The target is an ASCH domain-containing protein from a Paenibacillus species.

Target sequence: MKGLIIKPKWADLILDGRKTWEIRSRQTHLRGRIGIIKSGSGRVYGTVDLVDCIPIHGEDDPDLLVANQHKHHVPLGAIPYRKPWAWVLQDPVIYEWARPYDHPQGAVIWVNIDPPLSEERKSGTRVDDDVLDLLGERRGGSCL

Starting binder sequence: QFYYDYMSEALLKFVDALMAGDPEAEAQFRAANNDGDIEITLEQFLEDYREYQEVMREREAAQ

Predicted complex (target, then binder):
Amino acid sequence: MKGLIIKPKWADLILDGRKTWEIRSRQTHLRGRIGIIKSGSGRVYGTVDLVDCIPIHGEDDPDLLVANQHKHHVPLGAIPYRKPWAWVLQDPVIYEWARPYDHPQGAVIWVNIDPPLSEERKSGTRVDDDVLDLLGERRGGSCL
Amino acid sequence: QFYYDYMSEALLKFVDALMAGDPEAEAQFRAANNDGDIEITLEQFLEDYREYQEVMREREAAQ
Repeated sequence: MKGLIIKPKWADLILDGRKTWEIRSRQTHLRGRIGIIKSGSGRVYGTVDLVDCIPIHGEDDPDLLVANQHKHHVPLGAIPYRKPWAWVLQDPVIYEWARPYDHPQGAVIWVNIDPPLSEERKSGTRVDDDVLDLLGERRGGSCL
Repeated sequence: QFYYDYMSEALLKFVDALMAGDPEAEAQFRAANNDGDIEITLEQFLEDYREYQEVMREREAAQ
């Protein structure tokens, strides 16, 4: 799963369902469920569904920004991109516990994060085994 | 007042190193972002960040 790095204030609005437009400098073709990482926290706080990406052309099209301010929550005139894009988000899920993740040195926008708890290992019944434990994983896990 | 949606202070320091052409920062960026999992190249990221800085300088000059 990919996690998106966001300032804590905006991450809270996204996870509350109040901010459905994340304003970015470039479009994305990624779609589906993404994790929300609060910048500087080392943790994933929940997930949201990335469903669309809309060119809003920023300061040259103030009617789109004004008409949709309740979606993006950015003060008018504050967007510092010449050709901004709205990444459209819906269906937030807040984790009961914010989950630590391994931040690769140099990751700036997206981080590859493992699924929470590696559910495939837990949904497999009994897991065999010891063979894969050689690799330092909690595997046992995989059979049964 | 403006604020950045995706950059912490630590991330901004890393971006400043990229802007300065720090070879270690560039290698870290390419390893973390360009292995086929990320849509943006180092060059595109820096182009976007330079545009951002230019817009911010223009706004300061207009005040």

Every structure and change in binding described here is predicted, not measured.

Which way does binding move with Y3S/D5N, at two binder loop positions that have no steady hold on the target?

Neither way, by prediction, so the starting design remains the incumbent, the best so far. S3 grazes target K7 and N5 finds no lasting partner, while binder F2 loses contact with target A78, I79 and P80.

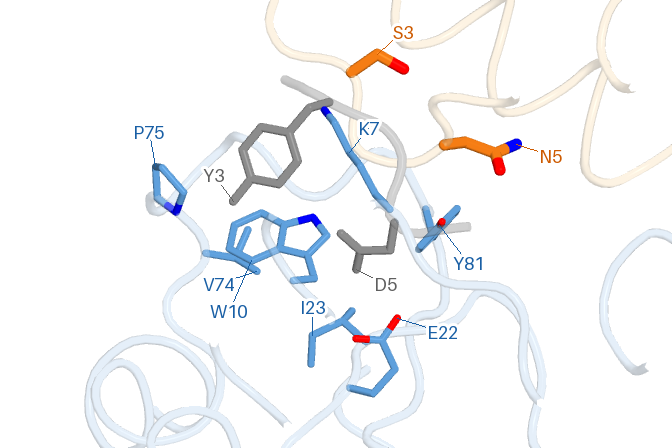
Y3S/D5N near target K7, W10 and E22, with old side chains in gray, new ones in orange and target residues in blue. Here and below, any dashes link polar atoms that lie close in one sampled model; the description keeps to bonds found in a majority of the models.

Is Y52A worth making, given that this helix 3 tyrosine rests against target P80?

Probably, yes: a gain is predicted, and this candidate becomes the incumbent. Alanine still reaches P80, and binder Y6 gains a backbone hydrogen bond to target S39. Removing the ring may let the binder settle more comfortably.

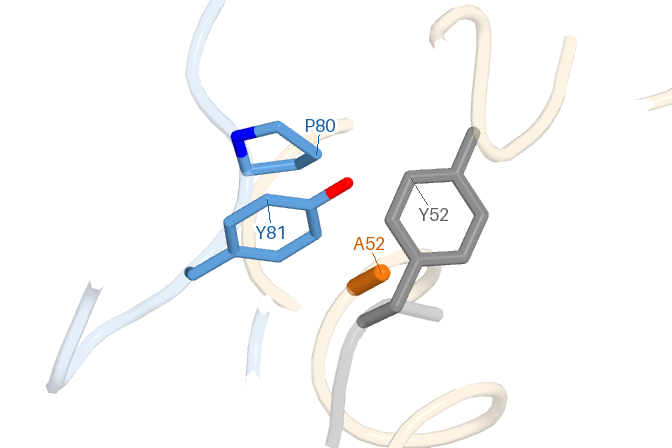
Y52A beside target P80 and Y81.

Where does D5G/L11Q land? Loop residue D5 bonds backbone to backbone with target K7 but sits near the like-charged target E22, while L11 in helix 1 leans on target V108.

Above the incumbent in predicted binding, so both edits stay. G5 keeps the backbone bond without the charge, and Q11 hydrogen-bonds to the backbone of target A107. Relieved repulsion could help, though D5N also removed that charge in a candidate that gained nothing.

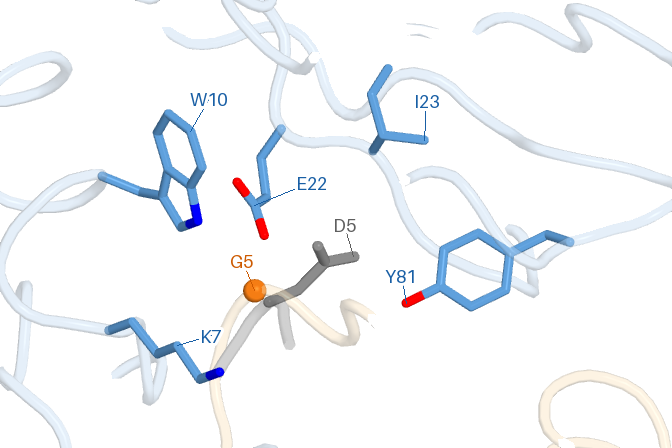
D5G near target K7 and E22.

How does binding respond to S8T/A32Y, where loop residue S8 touches target S39 and helix 2's A32 lies against target G106 and A107?

It deteriorates sharply in the prediction. Y32 adds contact with target P104 and a bond to the target's N112 backbone, but T8 only brushes target G40, and binder Y3 leaves target W10 and V74. Either larger side chain could be disturbing the fit.

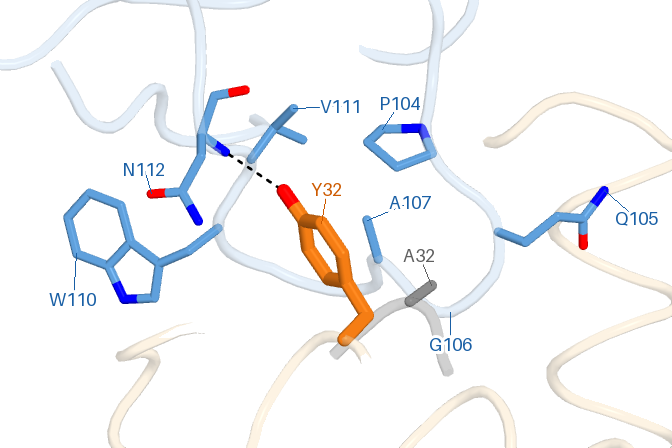
A32Y near target P104, G106, A107 and N112.

Would Y3W/A32Y/I38S/F45Y pay off? Y3 contacts target W10 and V74, A32 target G106 and A107, loop residue I38 target W110, and helix 3's F45 target V108 and I109.

Probably not; binding is predicted to fall. Y32 reaches as before, but W3 only skims target P80, S38 lets go of W110 and Y45 loses I109. Reduced hydrophobic contact is a plausible cause.

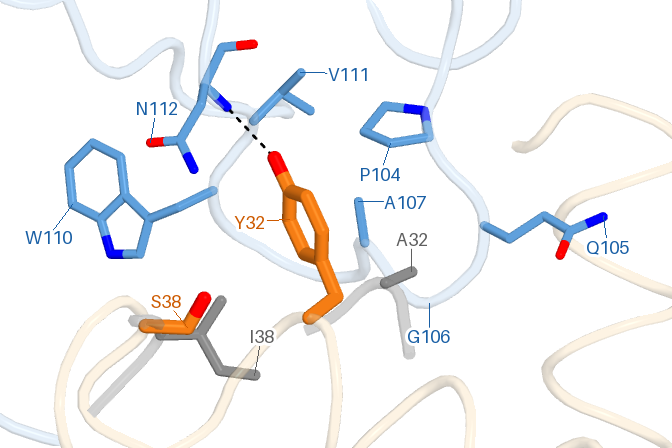
A32Y and I38S near target G106, A107 and W110.

How does L12E/G36P/I38Y/Q44E compare with the incumbent? Helix 1's L12 has no steady partner, loop residue G36 bonds through its backbone to target K2, I38 meets target W110, and helix 3's Q44 touches target R26.

It is predicted to rank higher, and takes over. Y38 spreads across target K2, W110 and V111 and hydrogen-bonds to target N112. P36 loses its bond, but binder D35 gains a salt bridge to K2. E12 grazes target K7 and E44 stays against R26, so acids near basic residues may contribute too.

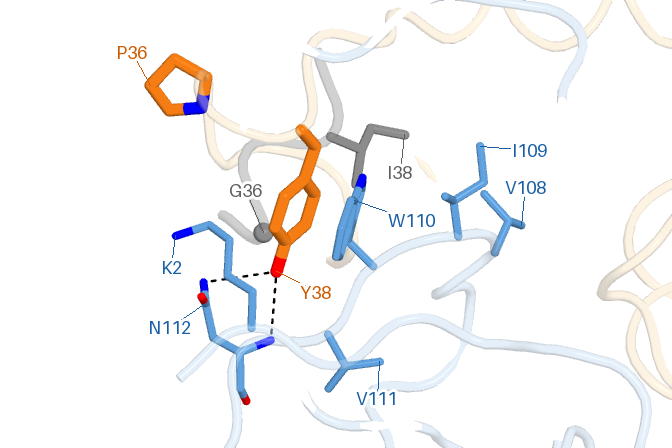
I38Y and G36P near target K2, W110, V111 and N112.

In which direction does Q1V/M7D/Q11W/Y38L take binding? Binder Q1 is free, loop residue M7 brushes target K7 and S39, Q11 bonds to the target backbone at A107 and V108, and Y38 holds target K2, W110, V111 and N112.

Steeply downward, by prediction. V1 stays free and D7 forms a salt bridge with K7, but W11 merely rests on V108, and L38 keeps only K2 and W110. The lost hydrogen bonds may outweigh the new charge pair.

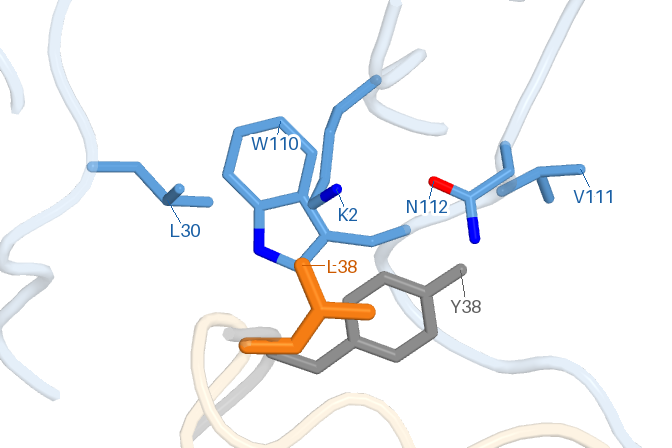
Y38L near target K2, W110 and N112.

Is M7F alone worthwhile, with the methionine only glancing off target K7 and S39?

Probably not, as weaker binding is expected. F7 hardly reaches target V108, while binder Y6 loses target I109 and binder N33 loses its bond to the V108 backbone. The ring seems to unsettle other contacts without finding a pocket.

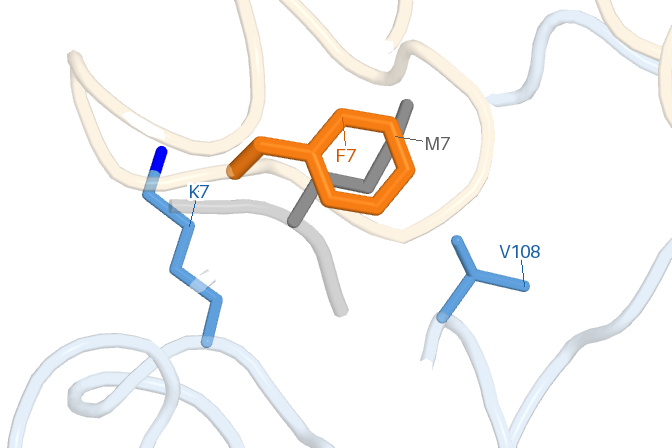
M7F near target K7 and V108.

Where does I40W stand, replacing a binder loop residue that just grazes target R26?

About level with the incumbent in the prediction, so it is not kept. W40 lies against target R26 and I109, but binder G5 and N33 lose hydrogen bonds to the target backbone. Gains and losses may cancel.

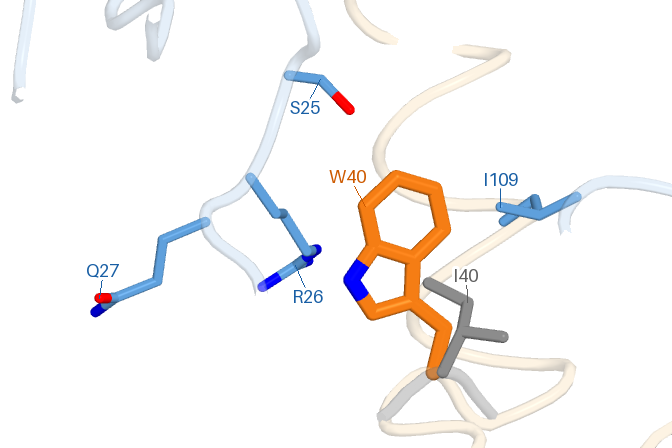
I40W beside target R26 and I109.

What happens to binding with E12K/R30N/Y38G/R59L? E12 brushes target K7, helix 2's R30 is free, Y38 covers the target's K2 and W110 patch, and helix 3's R59 bonds to the backbone of target G77 and I79.

A large drop is predicted. K12, N30 and G38 make no steady contact. L59 touches target G77 and A78, but its side chain cannot hydrogen-bond. Losses at binder positions 38 and 59 are both likely suspects.

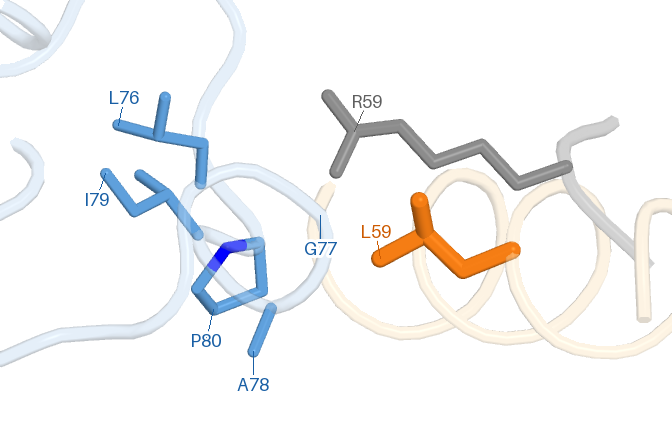
R59L near target G77, A78 and I79.

Is there anything to gain from F45Y alone, where the phenylalanine sits on target V108 and I109?

Not for binding; little change is expected, and the incumbent stays. Y45 keeps V108 but loses I109, and its hydroxyl finds no target partner. This hydrophobic spot apparently accepts either ring.

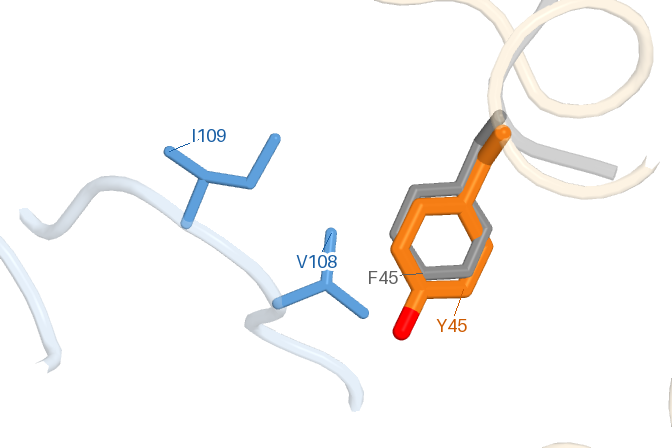
F45Y beside target V108 and I109.

Where does Y38V fall, given the tyrosine's contacts with target K2, W110 and V111 and its hydrogen bonding to target N112?

On par, by prediction, so tyrosine is retained. V38 touches target K2, L30 and W110, while binder Y4 gains bonds to target K19 and E22. Bonding to N112 thus looks dispensable, which cautions against blaming Y38L for the earlier drop.

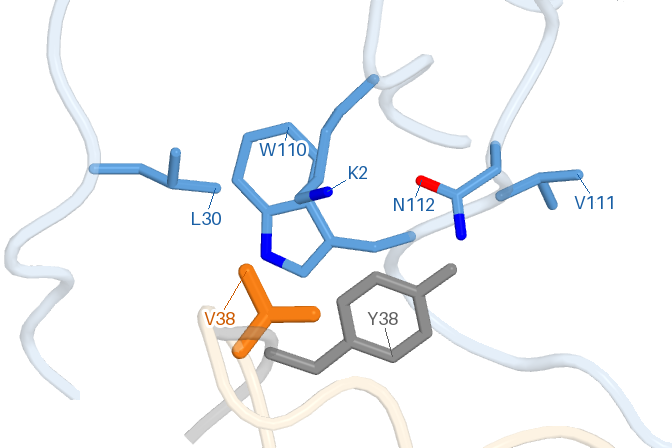
Y38V near target K2, L30 and W110.

Does binding rise or fall with F2Y/F29H/E54F/E58S? Loop residue F2 touches target P80, helix 2's F29 touches target V108, and E54 and E58 in helix 3 form salt bridges with target R82.

It is predicted to fall. Y2 only grazes target A78, and H29 trades V108 for a bond to the target's G106 backbone. F54 and S58 give up the salt bridges, although binder E51 picks one up. Weaker packing or lost charge pairing could be responsible.

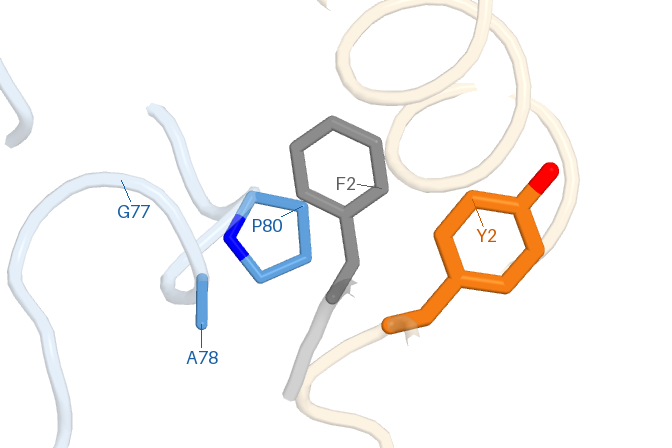
F2Y near target A78 and P80.

Is R59E worth trying, when the binder's arginine donates hydrogen bonds to the backbone of target G77 and I79?

Probably not: predicted binding falls steeply, and no reliable bound arrangement emerges. Glutamate cannot donate to backbone carbonyls, and it may also be repelled by the target's own E59. This lone edit suggests that the arginine is an anchor.

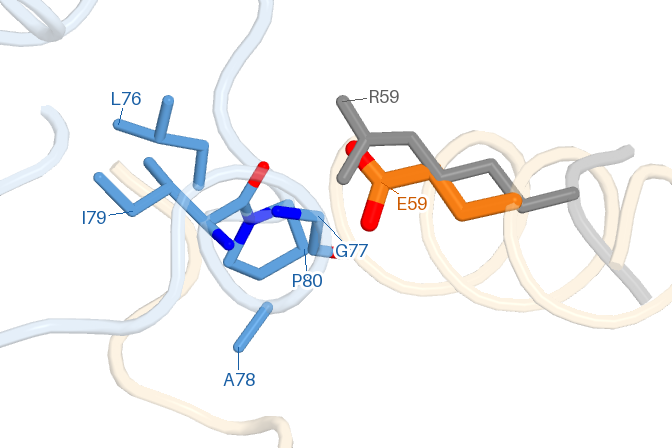
R59E laid onto the earlier design's pose, near target G77 and I79.

How does A10K/D48S/A52R/E58S rank? Helix 1's A10 touches target L144, helix 3's D48 bonds to target S25 and pairs with target R26, A52 meets target P80, and E58 pairs with target R82.

Far below the incumbent in the prediction, with a placement too uncertain to read contacts from. Removing acids and adding bases plausibly works against a target surface bearing R26 and R82.

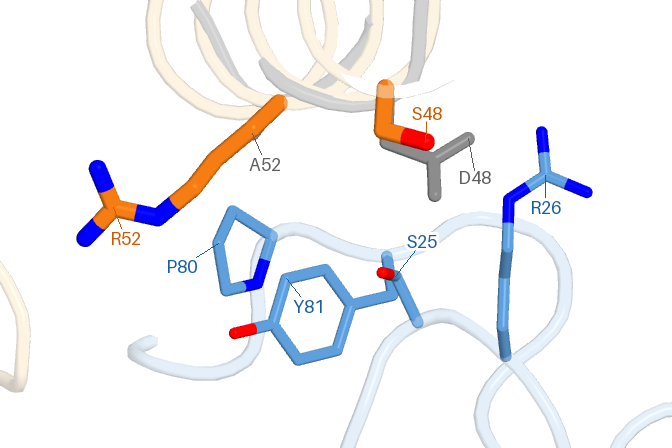
D48S and A52R laid onto the earlier design's pose, near target S25, R26 and P80.

Which way does S8K/D37T/E51A/R59N push binding? S8 touches target S39, loop residue D37 pairs with target K2 and touches target L30, helix 3's E51 bonds to the target's R82 backbone, and R59 holds target G77 and I79.

Strongly downward, as modelled, and the binder shifts position. T37 bonds through its backbone to target T28 and H29, and A51 meets target P80. K8 only skims target G40, as N59 does target G77 and A78. Losing the arginine may again matter, though the edits cannot be separated.

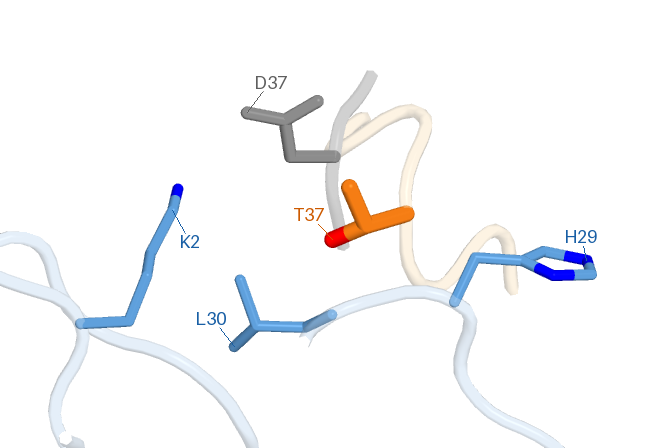
D37T near target K2, H29 and L30.

Does A52M/E58R merit a place, where A52 touches target P80 and E58 forms a salt bridge with target R82?

Probably, yes. Binding is predicted to improve, making this the incumbent. M52 reaches both P80 and target Y81, R58 has no steady contact, and binder Y4 engages target W10 and E22. Flexible methionine may fill space that suited the rigid tyrosine poorly, but neither edit is tried alone.

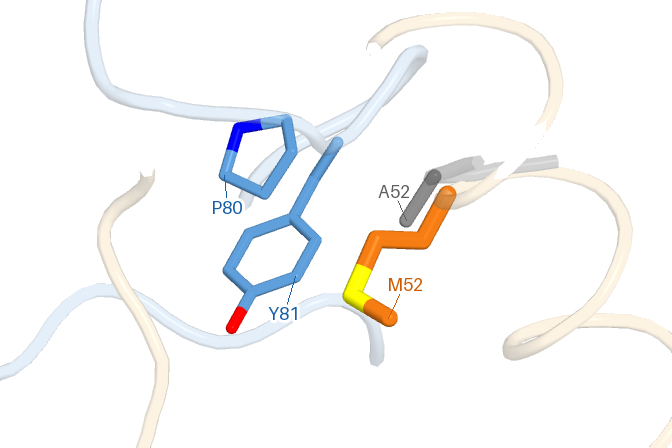
A52M beside target P80 and Y81.

Where does F2Y/Y6F/E39G/E44V land? F2 contacts target W10, P75 and A78, loop residue Y6 lies on target R24 and I109, loop residue E39 hydrogen-bonds to target T28 and H29, and E44 touches target R26.

Far below the incumbent, by prediction. Y2 moves to target P80, F6 moves to target I5 and V108, and binder Y4 loses target W10, E22 and I23. V44 still touches R26, but G39 holds nothing. The rearranged loop and the missing glutamate bonds may both be costly.

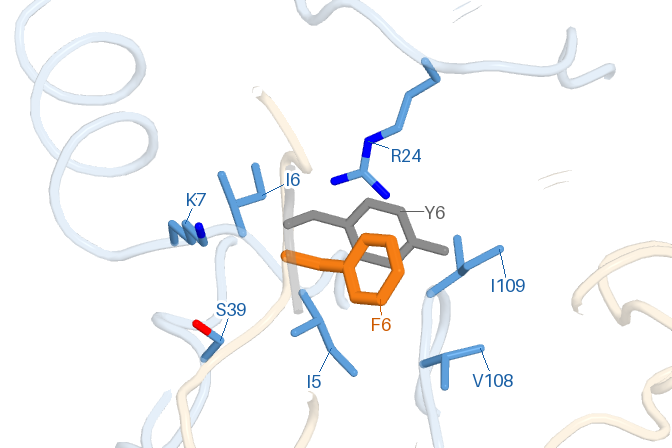
Y6F near target I5, R24, V108 and I109.

The best design is therefore the A52M/E58R candidate, predicted to bind far better than the start and modelled with a confident interface. Altogether it carries D5G/L11Q/L12E/G36P/I38Y/Q44E/Y52M/E58R.

Final sequence: QFYYGYMSEAQEKFVDALMAGDPEAEAQFRAANNDPDYEITLEEFLEDYREMQEVMRRREAAQ

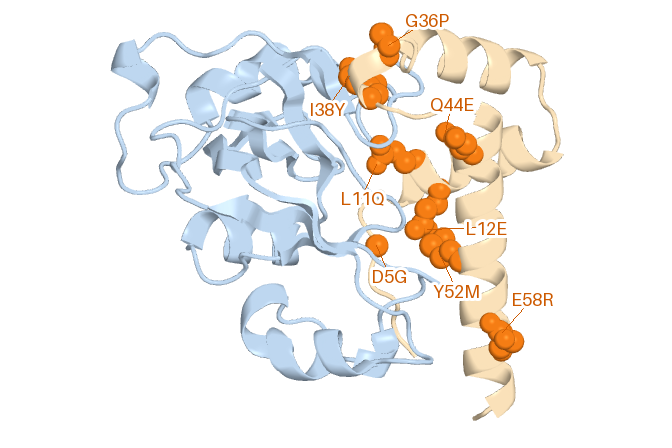
The final complex, with the target in pale blue, the binder in pale orange and side chains that differ from the start as orange spheres.

What, then, does this target want from a binder?

The predictions favor arginine at binder position 59, bonding to the backbone of target G77 and I79, and alanine or methionine at 52 against target P80. They favor a hydrophobic side chain at 38 over target W110, where tyrosine and valine do about equally well. The best design also sets binder aromatics F14, F29 and F45 against target V108, with F2 and Y4 by target W10. Its acids complement the target's bases: binder D35 and D37 pair with target K2, binder E47 and D48 with target R26, and binder E51 with target R82. Binder Q11 and E39 add hydrogen bonds to target A107 and H29, respectively.

The clearest things to avoid are glutamate at binder position 59 and phenylalanine at 7. Less certainly, because other edits came along, the predictions disfavor tyrosine at 2 or 32, serine or glycine at 38, and removing the acids at 39 and 48. Extra contacts alone do not ensure a predicted gain, since contacts elsewhere often give way.